# Substitutions in a minibinder against tRNA 2-thiouridine synthesizing protein D

The target, tRNA 2-thiouridine synthesizing protein D from Umboniibacter: MKFSLLISCAPQLSEMHHNALSFAQAVLDSGHTLESVFFWGEGTSTALKTSVSPRDEHDAATLWRDIAALGGTDLNVCIASATRRGILNKSEAKRHDLPDATVASGFNIVGLGALIEAELSADRVVRF

The starting binder, 89 residues long: SSEEEEEEIFLKLLDELAENGESSSALLERLEEKGLDPKDVLRRFMKKFEVSKDEVVLEPDEDEMSKLSDEQRRKVYAVIIAYIEELYQ

This is the structural model for those sequences.
Amino acid sequence: MKFSLLISCAPQLSEMHHNALSFAQAVLDSGHTLESVFFWGEGTSTALKTSVSPRDEHDAATLWRDIAALGGTDLNVCIASATRRGILNKSEAKRHDLPDATVASGFNIVGLGALIEAELSADRVVRF
Amino acid sequence: SSEEEEEEIFLKLLDELAENGESSSALLERLEEKGLDPKDVLRRFMKKFEVSKDEVVLEPDEDEMSKLSDEQRRKVYAVIIAYIEELYQ
């Protein structure tokens, strides 16, 4: 089956986010396809490249990149949610006269159309 | 209590699944053979378990899930994926 995930929970301070990672790994381990992961709302903080917690031994962005490398999975971030939280790609940073992108490598800032396409393409969309 | 006994049975079956190379679908069948509803057992690991043909929403129960090893957690999700697969068809 083809799965895609929709994640609205913040990383590192929520067991829900850890469970989303475990689900994603289980999809791949079961021989299914994980096509995309769409981060929105509080979940977009996963993709902030400067988001480092001294209490967290594992960086959530790195864990998601590892999953994406294994499964060929797209890591997508809602542009509206991201902008509100200062998570910008190079073109969005330039639009706001900022010197650098703040989105972590391996994550794509996208509009709602990417979510709609994921819903049309995947057999199941699982929301966390 | 009987709910704790059902959870223990499920966790033992999960460990056997890994050791014997059994599919997650086989575990669902074994639960039914023991008179256990797979949805009710799986729901115990969740605060929200909305799984239907049209929608899958999962909210894990942090207290229950924190009792599991990372391996056991992944196996719980493998069984949930098998359950979703059966409903999709």
């Amino acid at each position: 089956m083809k799965f895609s995930l929709l994640i609205s929970c913040a990383p590192q301070l929520s067991e829900m986010h850890h469970n989303a990672l475990s689900f994603a790994q289980a999809v791949l381990d079961s021989g299914h396809t994980l096509e995309s992961v769409f981060f929105w709302g509080e979940g977009t903080s996963t993709a902030l490249k400067t988001s480092v917690s001294p209490r967290d031994e594992h960086d959530a962005a790195t864990l998601w990149r590892d999953i994406a490398a294994l499964g060929g999975t797209d890591l997508n971030v809602c542009i509206a949610s991201a902008t509100r939280r200062g998570i910008l790609n190079k073109s969005e940073a330039k639009r706001h006269d900022l010197p650098d992108a703040t989105v972590a490598s391996g994550f794509n800032i996208v509009g709602l159309g990417a979510l709609i396409e994921a819903e049309l393409s995947a057999d199941r969309v699982v929301r966390f | 209590s009987s709910e704790e006994e059902e959870e223990e049975i499920f966790l033992k079956l999960l460990d056997e699944l890994a050791e014997n190379g059994e599919s997650s679908s086989a575990l669902l069948e074994r639960l039914e053979e023991k008179g256990l509803d797979p949805k009710d057992v799986l729901r115990r690991f969740m605060k929200k378990f909305e799984v239907s043909k049209d929608e899958v929403v999962l909210e894990p129960d942090e207290d229950e899930m924190s009792k599991l090893s990372d391996e056991q957690r992944r196996k719980v999700y493998a069984v949930i994926i098998a359950y979703i697969e059966e409903l999709y068809q």

The site on the target combines a helical face, from Glu15 to Ser30, with a strand from Arg124 to Phe128 and nearby residues such as Met1 and Phe3. The binder meets it mainly with its second strand and its fourth and fifth helices.

Every structure and binding outcome here is computed, and none is measured. Each design is compared with the baseline, meaning the best design so far.

## L58A

Binder Leu58, in the second strand, rests against target Phe23, Val126 and Phe128 and pairs its backbone with target Arg127. Does L58A compromise binding relative to the starting baseline?

Prediction: Yes, severely, and no reliable complex emerges. Alanine can still form backbone hydrogen bonds, so the likely cause is that its methyl group leaves the hydrophobic patch unfilled. Leu58 stays.

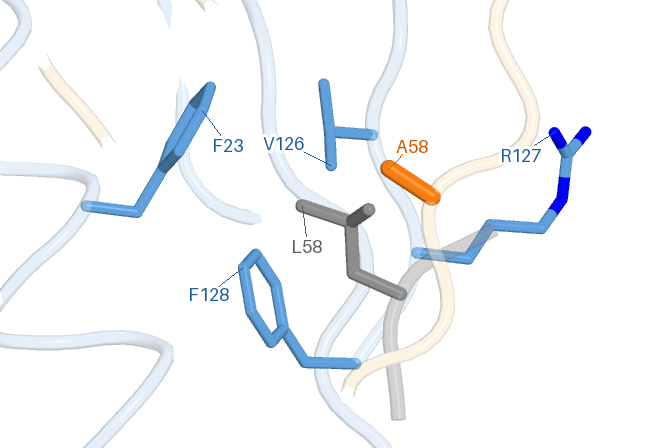
L58A beside target Phe23, Val126, Arg127 and Phe128, with the old side chain gray, the new one orange and target residues blue. Each close-up shows one of several predicted models, with close polar atoms joined by dashes; only those that persist from model to model count as bonds in the text.

## M65K and Y88F

Binder Met65, in the fourth helix, touches target Asn19. Binder Tyr88, in the fifth, contacts target Met1, Asp123 and Arg124, hydrogen-bonding to the aspartate. Is M65K with Y88F an improvement or a regression?

Prediction: A large regression, and the pair is dropped. The binder cannot be placed with confidence. One substitution adds a charge and the other removes a hydroxyl, but their effects cannot be separated.

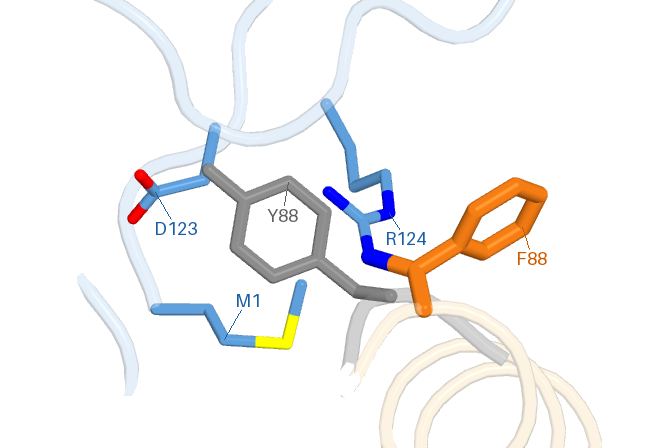
Y88F with target Met1, Asp123 and Arg124.

## Y77E

Binder Tyr77, in the fifth helix, lies across target Asn19, Ser22 and Phe23 and hydrogen-bonds to the asparagine. True or false: with Y77E, the design no longer binds as well as the baseline.

Prediction: True, it binds far less well, with no dependable bound arrangement. A broad aromatic ring probably covers this uncharged surface in a way that glutamate, which is costly to bury, cannot. Tyr77 stays.

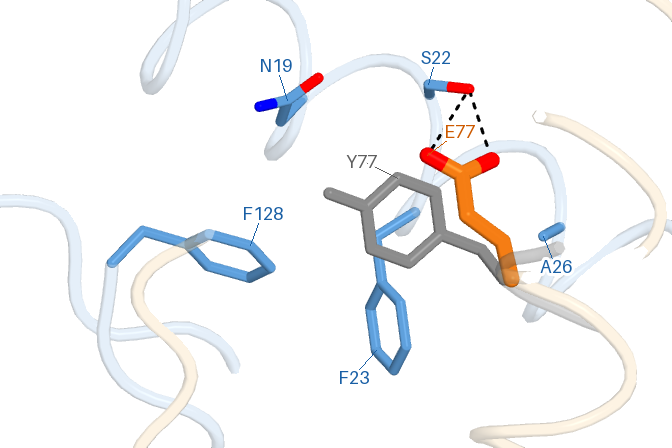
Y77E with target Asn19, Ser22, Phe23, Ala26 and Phe128.

## S52E and V56Q

The backbone of binder Ser52, in a loop, hydrogen-bonds to target Arg124. Binder Val56, in the second strand, touches target Val126 and pairs with the backbone of target Arg127. How does binding shift, if at all, with S52E and V56Q?

Prediction: It shifts sharply downward, and the baseline stands. The model finds no convincing fit. Valine favors strands and suits a nonpolar neighbor, so polar glutamine may weaken the pairing, though S52E could also contribute.

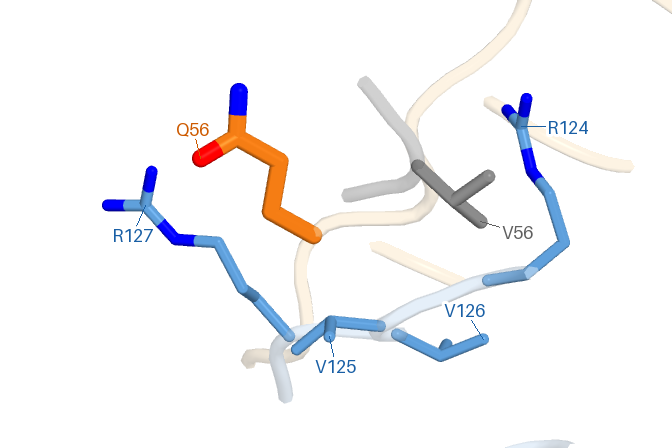
V56Q laid onto the earlier design's pose, with target Arg124, Val125, Val126 and Arg127.

## R73I

Binder Arg73, in the fifth helix, forms a salt bridge with target Glu15, hydrogen-bonds to target His18 and touches target Ser22. Is binding impaired by R73I?

Prediction: Not at all; it is enhanced, and R73I joins the baseline. Isoleucine gives up both polar interactions and only grazes target Asn19 and Ser22, so the contacts do not explain the gain. Possibly those interactions fail to repay the cost of desolvating and immobilizing arginine.

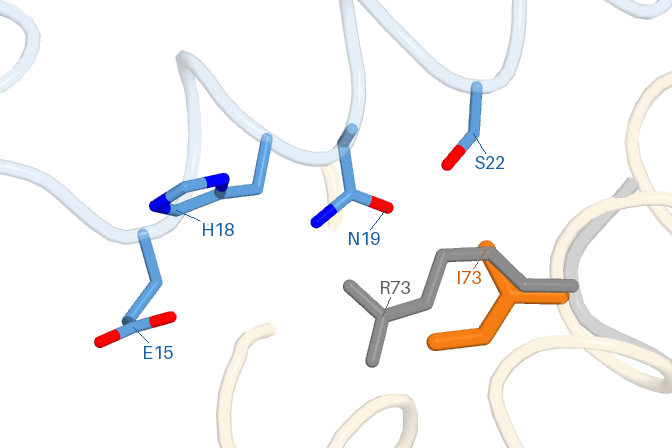
R73I with target Glu15, His18, Asn19 and Ser22.

## K53L and Y77E

Binder Lys53, in a loop, hydrogen-bonds through its backbone to target Arg124. Binder Tyr77 now reaches target Phe128 as well as Asn19, Ser22 and Phe23. Do K53L and Y77E compromise binding relative to the baseline?

Prediction: Yes, greatly, and neither is kept. The binder's placement becomes uncertain. Since Y77E is damaging alone in the starting binder, losing the ring is probably enough to explain this, and K53L offers no evident rescue.

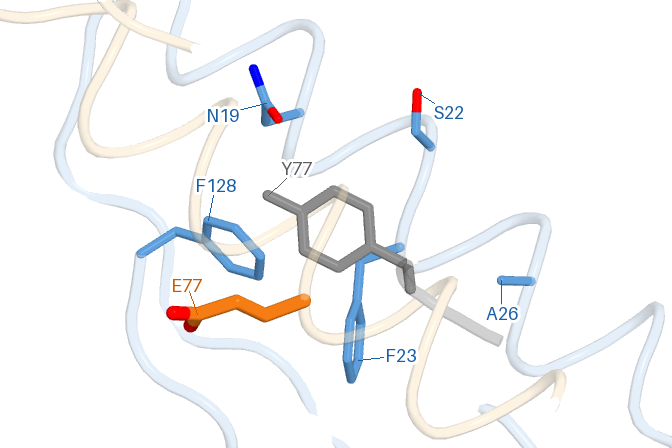
Y77E laid onto the earlier design's pose, with target Asn19, Ser22, Phe23, Ala26 and Phe128.

## M65L and Y88F

Binder Met65 now only brushes target Asn19, while binder Tyr88 still meets target Met1, Asp123 and Arg124. Is M65L with Y88F an improvement or a regression?

Prediction: A large regression, so the baseline holds. Binder Leu65 brushes the same asparagine, and binder Phe88 keeps its neighbors but lacks the hydrogen bond to target Asp123. Elsewhere, binder Ser52 loses target Arg124 and binder Tyr77 loses target Phe128. These conservative substitutions may shift how the binder sits, and either could be responsible.

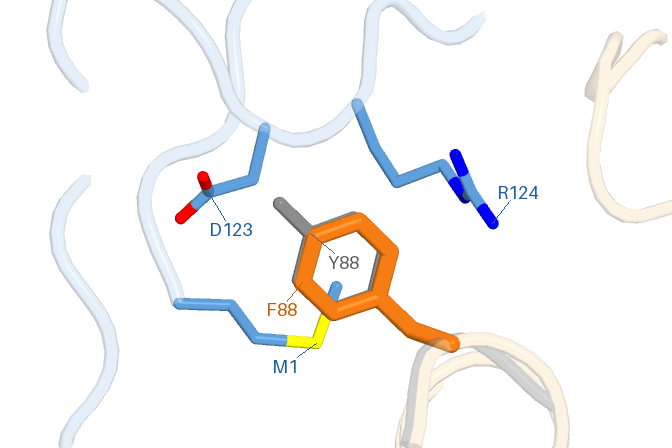
Y88F with target Met1, Asp123 and Arg124.

## E62F and Y88E

Binder Glu62, in the fourth helix, lies against target Glu15. Binder Tyr88 contacts target Met1 and Arg124 and hydrogen-bonds to target Asp123. True or false: with E62F and Y88E, the design no longer binds as well as the baseline.

Prediction: False; it binds about as well, and the baseline is retained. Binder Phe62 covers target Glu15 and Met16. Binder Glu88 keeps target Met1, loses target Asp123 and forms a salt bridge with target Arg124. Target Arg127 trades its contact with binder Val57 for a salt bridge to binder Glu55, and binder Val56 gains a backbone bond to target Val125. Gains and losses may cancel.

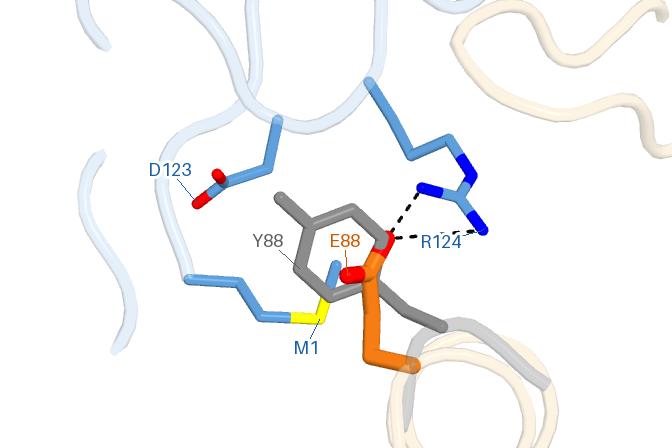
Y88E with target Met1, Asp123 and Arg124.

## V57I and E62L

Binder Val57, in the second strand, leans on target Arg127, and binder Glu62 sits against target Glu15. Can you tell me how binding shifts, if at all, with V57I and E62L?

Prediction: It shifts upward, and both enter the baseline. Binder Ile57 keeps the arginine contact, while binder Leu62 reaches target Met16 as well as Glu15. Replacing an acid beside another acid with a side chain suited to methionine plausibly helps, although neither substitution is tested alone.

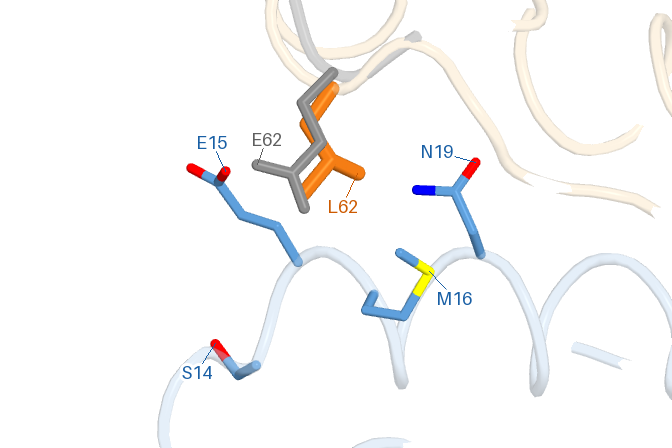
E62L with target Ser14, Glu15, Met16 and Asn19.

## S24G and K48R

Binder Ser24, in the second helix, and binder Lys48, in the first strand, have no lasting contact with the target. Is binding impaired by S24G and K48R?

Prediction: No, it is roughly preserved, and the baseline is unchanged. Neither new residue engages the target, which probably explains why so little changes.

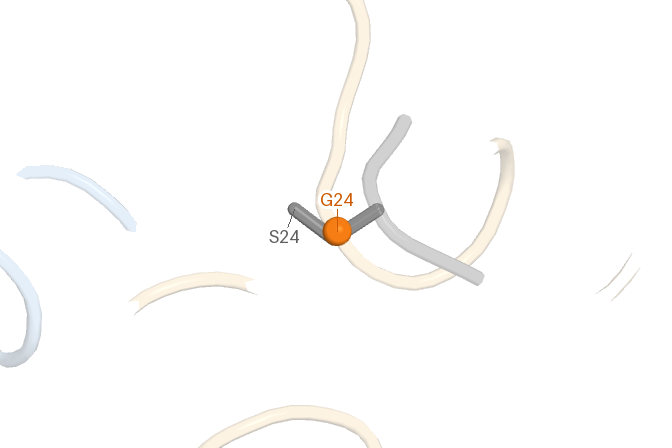
S24G, with no target residue close enough to draw.

## E7K and D54K

Binder Glu7, in the first helix, has no regular partner on the target. Binder Asp54, in the loop before the second strand, skims target Arg124. Do E7K and D54K compromise binding relative to the baseline?

Prediction: No, they improve it, and both are carried forward. Binder Lys54 hydrogen-bonds to the backbone of target Glu119 and Ala122, and both it and binder Val56 gain backbone pairing with target Val125. Binder Lys7 remains unengaged. Longer strand pairing may explain the gain, though both substitutions also make the binder less negative.

There are apparent costs. Binder Glu55 approaches the like charge of target Glu119, and binder Ser52, Ile57 and Ile84 lose contacts with target Arg124, Arg127 and Phe3, respectively.

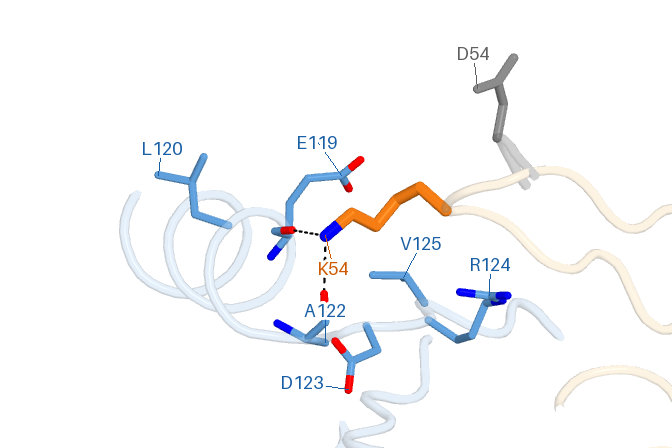
D54K with target Glu119, Leu120, Ala122, Asp123, Arg124 and Val125.

## L58Y and L62H

Binder Leu58 nestles among target Phe23, Val126 and Phe128, while binder Leu62 covers target Glu15 and Met16. Is L58Y with L62H an improvement or a regression?

Prediction: A large regression, with no trustworthy complex, so both leucines stay. Tyrosine may be too bulky and polar for a patch that alanine seems too small to fill. The more polar histidine could share the blame.

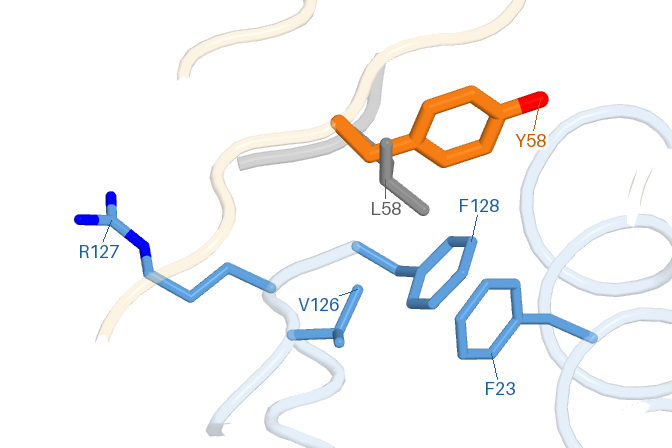
L58Y with target Phe23, Val126, Arg127 and Phe128.

## K54N and Y77K

Binder Lys54 bonds to the target backbone at Glu119, Ala122 and Val125. Binder Tyr77 spans target Asn19, Ser22, Phe23 and Phe128. True or false: with K54N and Y77K, the design no longer binds as well as the baseline.

Prediction: True, by a wide margin, and both are discarded. No clear binding position emerges. Designs with either charge at binder position 77 fare poorly, suggesting that the ring matters, although K54N may add to this loss.

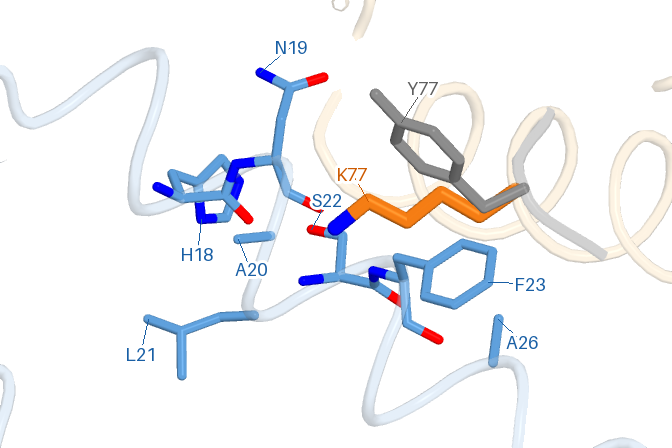
Y77K laid onto the earlier design's pose, with target Asn19, Ser22, Phe23 and their neighbors.

## V56I and P60K

In the second strand, binder Val56 touches target Val126 and pairs with target Val125 and Arg127. Binder Pro60 fits against target Met16, Asn19 and Phe128. How does binding shift, if at all, with V56I and P60K?

Prediction: It falls steeply, and the baseline stands. The complex is too uncertain to interpret. Flexible, charged lysine may fit badly where compact proline sits, or isoleucine's extra carbon may crowd the paired strands.

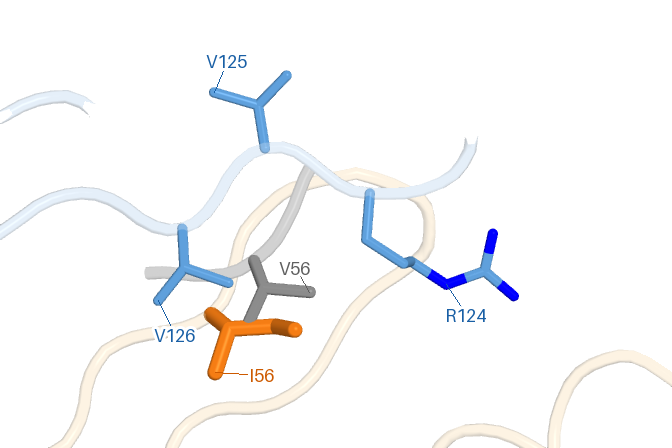
V56I with target Arg124, Val125 and Val126.

## D61N

Binder Asp61, in the loop between the second strand and fourth helix, makes no persistent target contact. Is binding impaired by D61N?

Prediction: Yes, it is impaired, so Asp61 stays. The asparagine is likewise unengaged, while binder Lys54, Glu85 and Tyr88 gain contacts with target Leu120, His32 and Met1, respectively. These do not explain the decline. Aspartate may be better at stabilizing the start of the binder's helix.

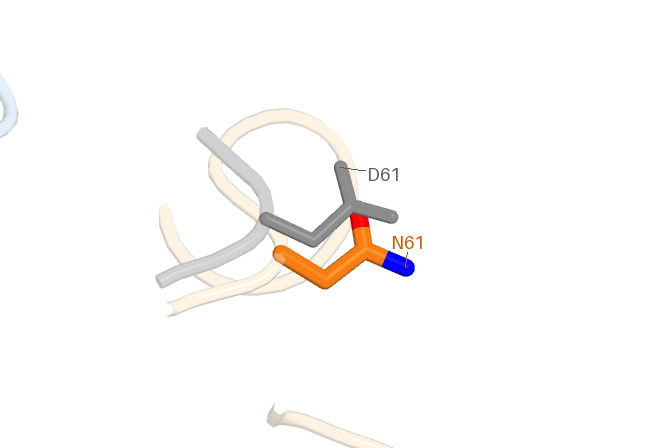
D61N, with no target residue close enough to draw.

## L62A and M65Q

Binder Leu62 contacts target Glu15 and Met16, and binder Met65 lightly touches target Asn19. Do L62A and M65Q compromise binding relative to the baseline?

Prediction: Yes, severely, and neither is kept. Binder Ala62 loses both contacts, while binder Gln65 still grazes the asparagine. Binder Glu59 picks up target Met16, but binder Pro60 loses target Phe128. Reduced nonpolar packing from the fourth helix is a plausible cause, with each substitution's share unknown.

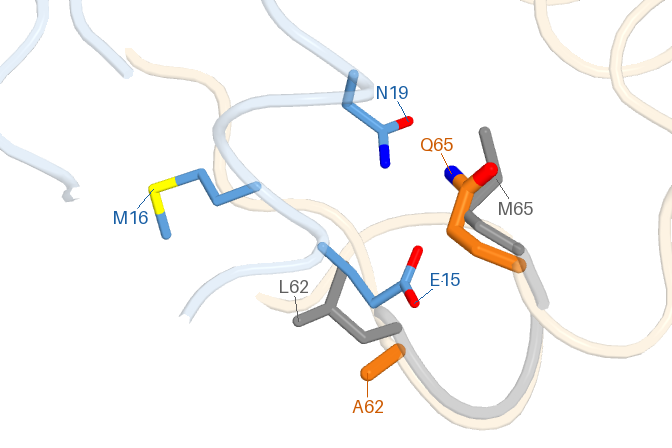
L62A and M65Q with target Glu15, Met16 and Asn19.

## Which design is best overall?

The best design carries E7K, D54K, V57I, E62L and R73I, and is predicted to bind far better than the start, with a confidently modelled interface.

Its sequence: SSEEEEKEIFLKLLDELAENGESSSALLERLEEKGLDPKDVLRRFMKKFEVSKKEVILEPDLDEMSKLSDEQIRKVYAVIIAYIEELYQ

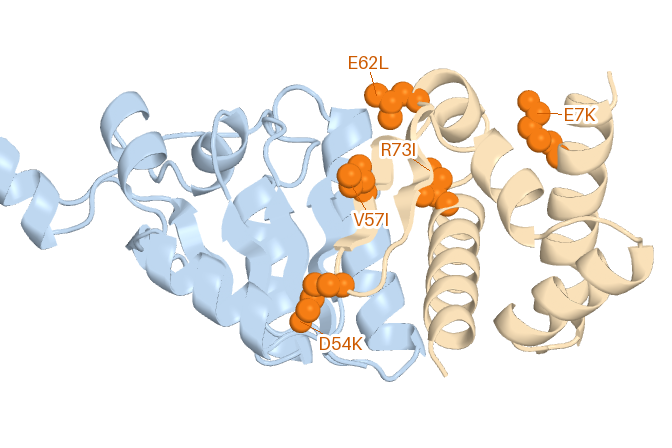
The final complex, with the target pale blue, the binder pale orange and side chains that differ from the start as orange spheres.

## What does this target want from a binder?

The predictions favor a binder strand that pairs with the target backbone at Val125 and Arg127, alongside closely fitted nonpolar side chains. The clearest evidence supports a medium-sized hydrophobic residue, leucine, at binder position 58 and an aromatic tyrosine at 77, both against target Phe23 and Phe128. Compact binder Val56 and Pro60 extend this surface, as does binder Ile81, which is never varied.

At the edges, the predictions favor binder Leu62 near target Met16 and binder Lys54 near the backbone of target Glu119 and Ala122, though each arrives with a second substitution. At binder position 73 they prefer isoleucine to arginine, despite the lost salt bridge.

They argue against shrinking binder Leu58, putting a charge at binder position 77 or swapping binder Asp61 for asparagine. Binder Met65 is also worth keeping: it makes little contact, yet every design that replaces it, always alongside another substitution, is predicted to bind far worse.